Side-chain replacements in a nanobody designed against RimM

The target is ribosome maturation factor RimM from a Chloroflexota bacterium.

Target sequence: MTSHKITVGEINGPWGVRGHVKVTPFTSNPNRLKTNAIVIVKNRDTTIVDVKTISKSLVLKFDNVDSKEAASKLRGELIEIDESQLPELPSDSFYVHDLEGMVVFSTNGNKIGTLQEVLQTGANDVYLIGTTTNTEILIPAIRSVVLEIDTQNNRMVVGPLDDFSL

Starting nanobody, numbered sequentially rather than by an antibody scheme: QVQLVESGGGLVQAGGSLRLSCVVSGSISSNEIIGWYRQAPGKQRELVAAIINGRIKLYVDSVKGRFTISKDNAKKTVYLQMNSLKPEDTADYFCNLITISRGRQYVWGQGTQVTVSS

This is the structural model for those sequences.
Amino acid sequence: MTSHKITVGEINGPWGVRGHVKVTPFTSNPNRLKTNAIVIVKNRDTTIVDVKTISKSLVLKFDNVDSKEAASKLRGELIEIDESQLPELPSDSFYVHDLEGMVVFSTNGNKIGTLQEVLQTGANDVYLIGTTTNTEILIPAIRSVVLEIDTQNNRMVVGPLDDFSL
Amino acid sequence: QVQLVESGGGLVQAGGSLRLSCVVSGSISSNEIIGWYRQAPGKQRELVAAIINGRIKLYVDSVKGRFTISKDNAKKTVYLQMNSLKPEDTADYFCNLITISRGRQYVWGQGTQVTVSS
Repeated sequence: MTSHKITVGEINGPWGVRGHVKVTPFTSNPNRLKTNAIVIVKNRDTTIVDVKTISKSLVLKFDNVDSKEAASKLRGELIEIDESQLPELPSDSFYVHDLEGMVVFSTNGNKIGTLQEVLQTGANDVYLIGTTTNTEILIPAIRSVVLEIDTQNNRMVVGPLDDFSL
Repeated sequence: QVQLVESGGGLVQAGGSLRLSCVVSGSISSNEIIGWYRQAPGKQRELVAAIINGRIKLYVDSVKGRFTISKDNAKKTVYLQMNSLKPEDTADYFCNLITISRGRQYVWGQGTQVTVSS
């Protein structure tokens, strides 16, 4: 089975002349974009070898990206990780009130909406998500769909829902 | 007004195949989950496979590679193709619809029994 990728940042362009890039992070987890982290860029595994915060900007250096020209070619590329790096979800260990109001993201880092209600069906629960376009979607609460629940950061990651017509 | 009618269950030897059908009568929306669930004696009902919004297909790990869910929009029918059947697949199989049209509806079919003999 093809593994799913989760977007953790976007490359905005080169910084300096040694191959560093400016990055907009899509993750609040500091361990995703740290020195020695292995990430996916242009469908290739690469290692972050330097991390800087300069003024308000995150700046990364990737292994084997050693010039401004090489860094410039990465403008607009996404920084991804494999879903196998996510913690396993104990889906039946959460209280409903801790889930309601969670902000829901797709694996590519886009905000889908907010969990409005947990629907108990007599089998697996179904989450009702109010989308950013004021529509509603239904998501079954199974491990292949609900990939991460982080009650500390009020954040849920779901996927793969790219085929949804919202 | 929505009703679900399952068919296609029966007795089959291990390694065999069955195709379950769930015919949906009445109007349904584009925002629905149609799923196959199963319940073995003394166990809780569990999801087997689902189609979200007619396109996204989901399977639990125990049936991946053996079971295929599909939908025929013209016949308003959802199928579960079950291949390489095992005795542990023996259960009552239920079709379920969850939709937000006409209010939130949770509709179950009557079930169809699948028995897999060794």

Every structure and binding outcome described here is computed, not measured.

The first variant combines N31H in CDR1 with N53P and I56Y in CDR2, and is a poorer predicted binder than the starting nanobody. Neither molecule can be placed reliably on the target, so contacts cannot explain the difference. The starting sequence remains the template, the best design so far and the basis for further replacements.

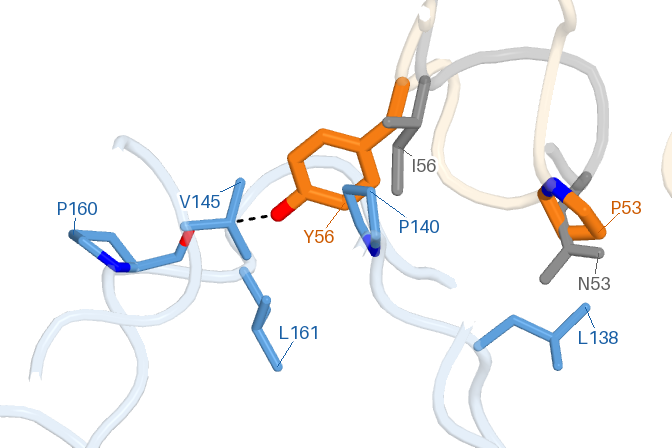
I56Y and N53P near target L138, P140 and L161, with old side chains gray, new ones orange and target residues blue. These views use one predicted model apiece and draw its polar contacts as dashes; a bond that most other predictions lack is treated as absent in the text.

With N31I and E32Y in CDR1 and Y106L in CDR3, predicted affinity is higher. A defined binding mode emerges: I31 rests against target L138, Y32 grazes the same leucine, and L106 meets target T121. Less polar side chains in CDR1 plausibly suit the leucine, although no single replacement can be credited. This variant becomes the template.

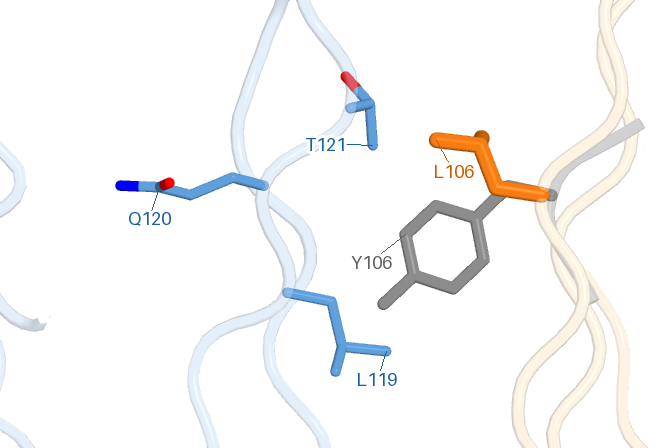
Y106L beside target L119, Q120 and T121.

Combining I31L and Y32R in CDR1 with L58D in CDR2 is expected to reduce affinity sharply. In the template, I31 and Y32 lie at target L138, and L58 covers target P140 and V145; the variant has no dependable placement. Charged groups facing these nonpolar residues would shed water with little compensation, a likely source of the loss.

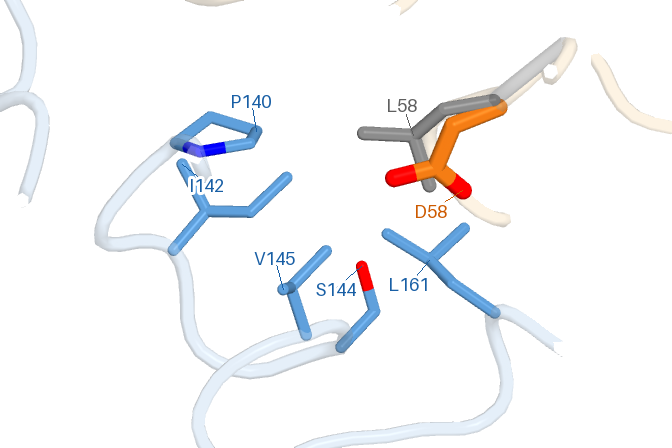
L58D near target P140, I142 and V145.

Y32F in CDR1 and R104H in CDR3 leave predicted affinity essentially unchanged. Phenylalanine brushes target L138 as tyrosine does, suggesting that the hydroxyl matters little. Histidine exchanges the arginine's salt bridge to target E117 for a hydrogen bond and still lies against target L119. Elsewhere, binder N53 gains a hydrogen bond to the backbone of target L138, while binder I100 leaves target E136. The template is retained.

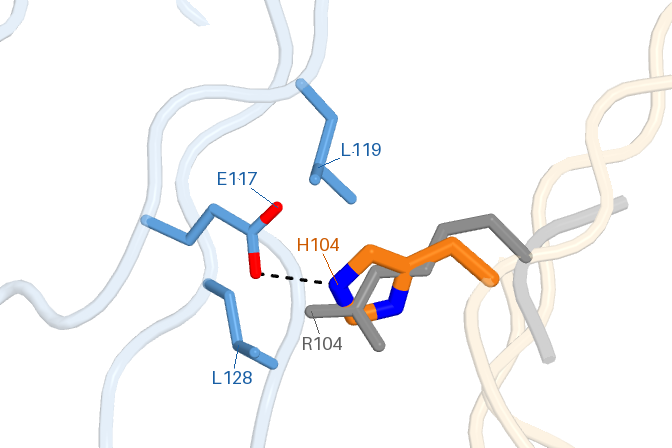
R104H with target E117, L119 and L128.

The CDR3 pair I100L and R104F is inferior by the score. Template I100 contacts target L128, E136 and L138, and R104 pairs with target E117, whereas the variant's position is uncertain. Phenylalanine offers the carboxylate neither a charge nor a conventional hydrogen bond, which may matter, though the reshaped residue 100 could also contribute.

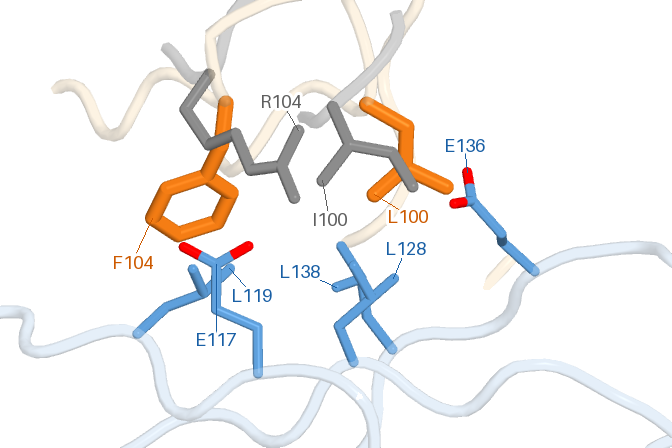
I100L and R104F near target E117, L128 and L138.

Y32W, I56L and I98S, one in each CDR, give a much poorer predicted binder. The original residues touch target L138 (lightly), L161, and T121 with V126, respectively; no convincing complex is found for the variant. Serine removes much of the nonpolar surface at position 98, but its effect cannot be separated from the other two.

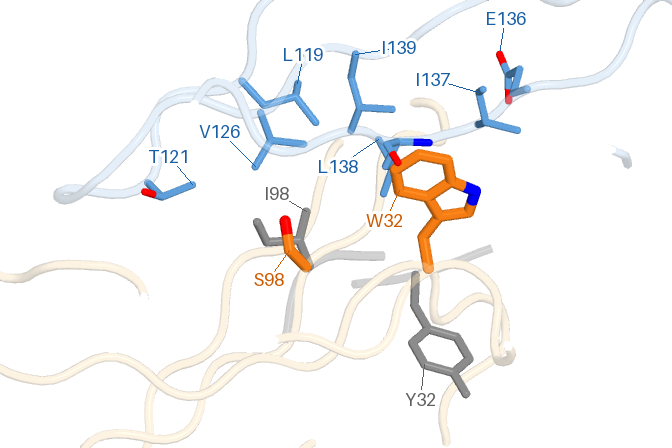
Y32W and I98S near target T121, V126 and L138.

Predicted affinity is far lower with I56E in CDR2 and L106W in CDR3. The template sets I56 against target L161 and L106 against target T121, and the variant lacks a settled orientation. A carboxylate beside leucine and a bulky indole beside threonine are both plausible liabilities.

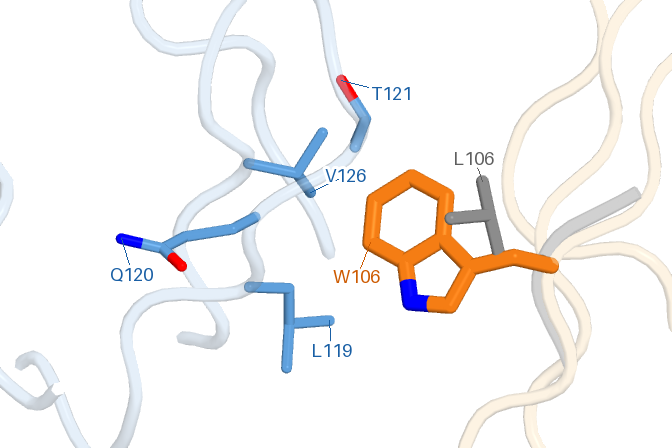
L106W near target L119, T121 and V126.

A variant bearing I56L and L58N in CDR2 and I98P in CDR3 is markedly inferior by the score. Its placement is unresolved, whereas the original side chains cover target L161, P140, V145, T121 and V126. Asparagine brings polarity to a nonpolar patch, and proline may distort the CDR3 backbone.

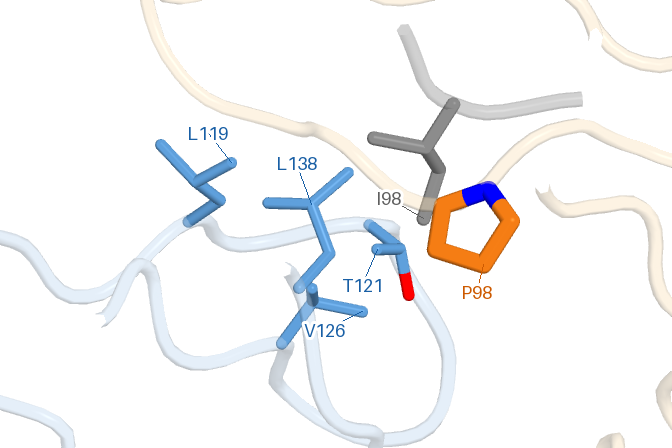
I98P near target T121, V126 and L138.

I33K in CDR1 with N53Y in CDR2 is expected to reduce affinity greatly. Template I33 sits among target V126, L138 and I139, while N53 only skims target I137 and L138. The variant yields no trustworthy geometry, perhaps because lysine puts a charge into that hydrophobic cluster; the larger tyrosine may also interfere.

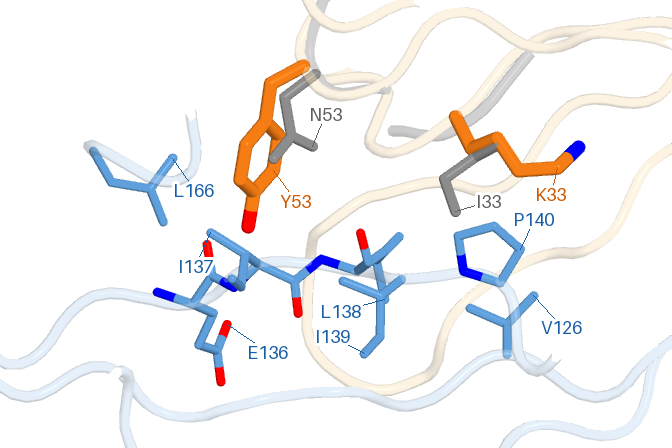
N53Y and I33K near target V126, I137, L138 and I139.

I34M in CDR1 and T99S in CDR3 produce a better predicted binder. Neither position contacts the target consistently before or after, so the benefit is presumably indirect, through loop shape. Binder I33 shifts from target I139 to P140, binder I52 moves from target P140 to I137, and binder N53 gains a hydrogen bond to the backbone of target E136. Both replacements enter the template.

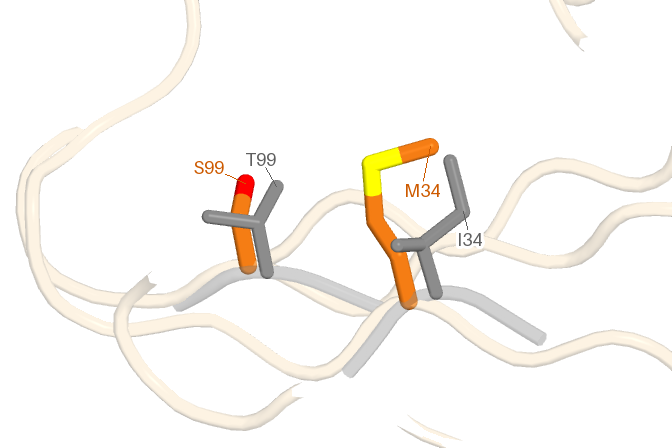
T99S and I34M, with no target residue close enough to be drawn.

Against this template, I33L in CDR1 and R104N in CDR3 lower predicted affinity steeply. I33 had contacted target L138 and P140, and R104 had formed the salt bridge to target E117; the variant cannot be positioned with confidence. Neutral asparagine is probably too short to reach the glutamate, and leucine's different branching may fit less well.

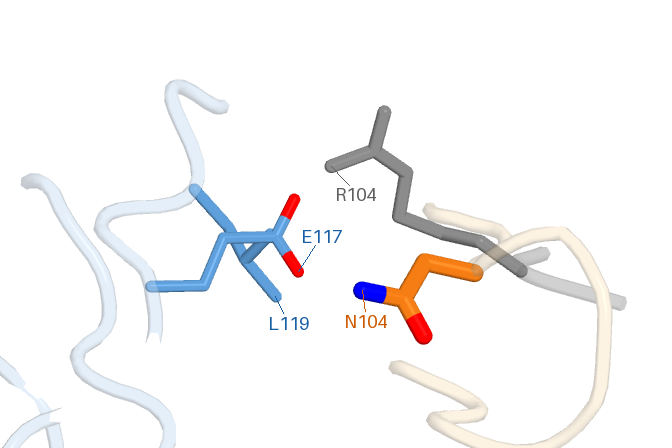
R104N near target E117 and L119.

K57T in CDR2, with I98L and R102S in CDR3, makes a poorer predicted binder. Position 57 loses a marginal contact with target D162, and position 102 has no persistent partner in either form. Residue 98 keeps target V126 but trades target L138 for L119. Although binder I31 picks up target L138, the N53 hydrogen bond disappears and framework W108 leaves target A123. These losses may outweigh the gains.

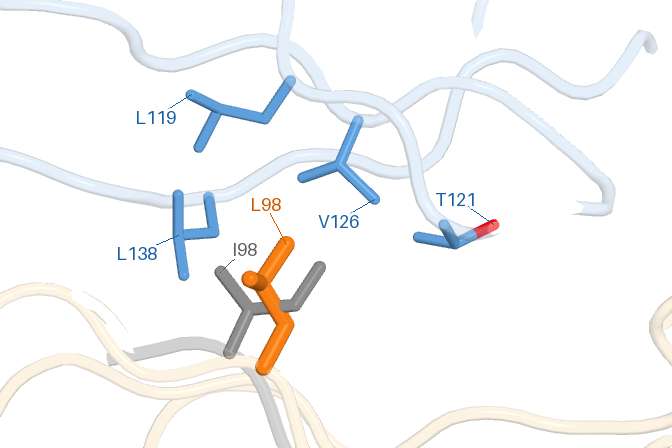
I98L among target L119, T121, V126 and L138.

The pairing of I52W in CDR2 and L106T in CDR3 is far inferior by the score. The template residues meet target I137 and T121, respectively, and the variant has no clear binding mode. Tryptophan may crowd the first site, while threonine offers less nonpolar surface to the second.

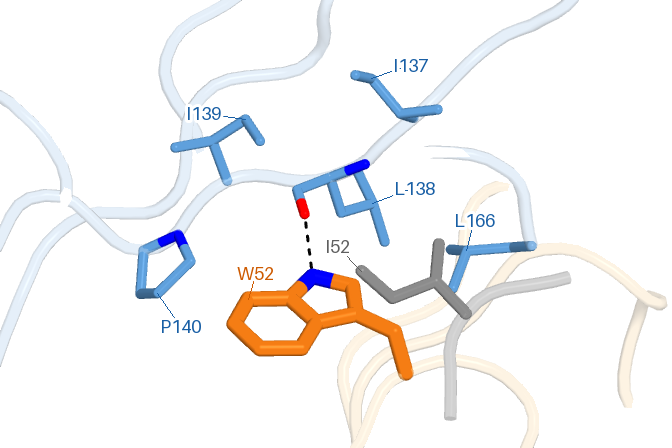
I52W near target I137, L138 and P140.

Predicted affinity is lower with I31P in CDR1 and N53L in CDR2. Proline preserves the contact with target E136, but leucine, whose side chain cannot hydrogen-bond to that residue's backbone, leans on target I137 instead. Binder I52 and I98 lose target I137 and L138, respectively. New contacts from binder L47 to target I142 and binder Y59 to target S144 apparently do not compensate.

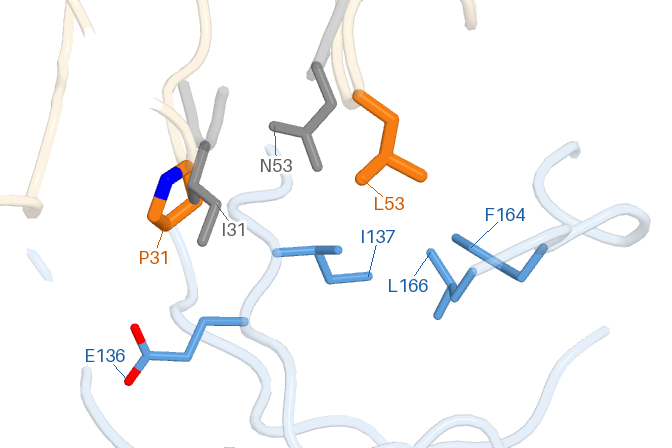
N53L and I31P near target E136, I137 and L166.

I31M, N53T and R104K, spread over the three CDRs, give a much poorer predicted binder. Methionine keeps target E136 and adds L166; lysine keeps the salt bridge to target E117 and touches L119. Threonine loses the hydrogen bond to target E136. Again binder L47 gains target I142, while binder I52 and I98 lose target I137 and L138. These modest changes do not readily explain so large a decline.

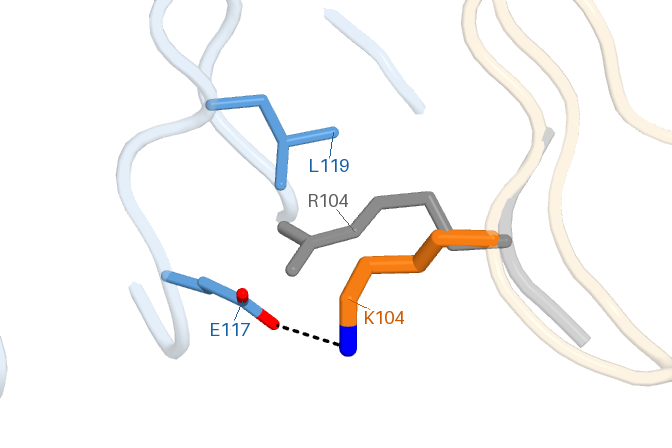
R104K beside target E117 and L119.

I52N in CDR2 and I100G in CDR3 are expected to enhance affinity. Asparagine gives up the contact with target I137, and glycine only grazes target L128, E136 and L138, where isoleucine had pressed against L138. The N53 hydrogen bond is also lost, so it appears dispensable. In return, binder L47 reaches target I142, the binder Y59 backbone bonds to target S144, and binder I98 gains target T121. Removing bulk may let the nanobody seat differently, though the two replacements are not tested separately. Both are kept.

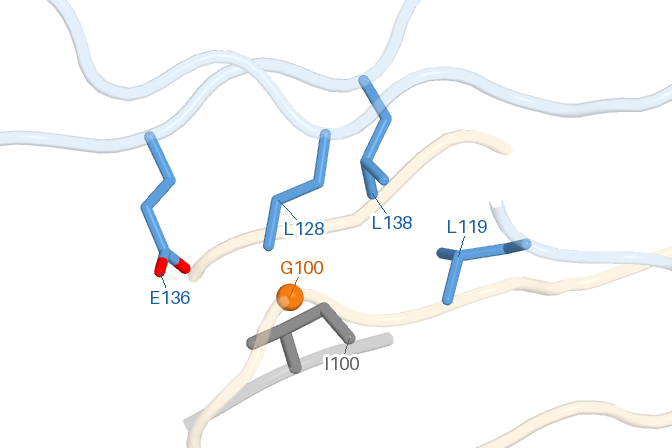
I100G near target L128, E136 and L138.

The best design overall carries N31I, E32Y, I34M, I52N, T99S, I100G and Y106L. It is a far better predicted binder than the start, with an interface modelled at moderate confidence.

Final sequence: QVQLVESGGGLVQAGGSLRLSCVVSGSISSIYIMGWYRQAPGKQRELVAAINNGRIKLYVDSVKGRFTISKDNAKKTVYLQMNSLKPEDTADYFCNLISGSRGRQLVWGQGTQVTVSS

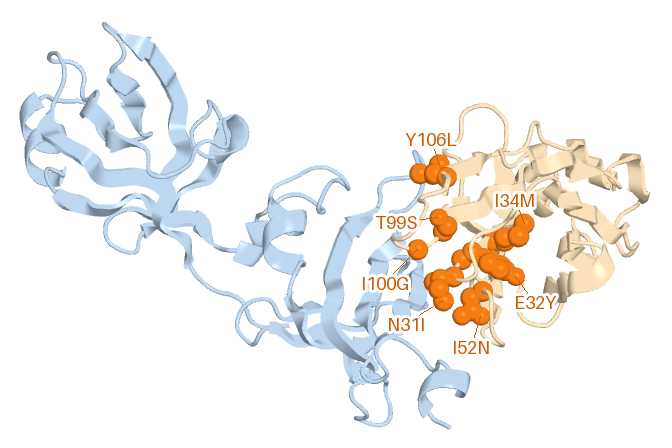
The final complex, with the target pale blue, the binder pale orange and side chains that differ from the start as orange spheres.

The predictions favor a largely hydrophobic binding face: binder I33 on target L138 and P140, I56 on target F164, L58 on target P140, V145 and L161, and I98 on target T121 and V126. Framework L47 extends it to target I142, while the aromatic framework residues Y37 and W108 meet target A123 and hydrogen-bond to target N124 and the T121 backbone, respectively. Polar partners complete the interface: binder R104 with target E117, S101 with target E136, R55 with target D163, and the Y59 backbone with target S144. At position 104, histidine appears tolerated in place of arginine.

The predictions also favor glycine at binder position 100 together with asparagine at 52, and methionine at 34 together with serine at 99. They disfavor variants that put charged or polar residues at 33, 56, 58 or 98, or tryptophan at 52 or 106, and even isoleucine-to-leucine exchanges occur only in poorer variants. Because every variant carries several replacements, these preferences for individual positions remain inferences.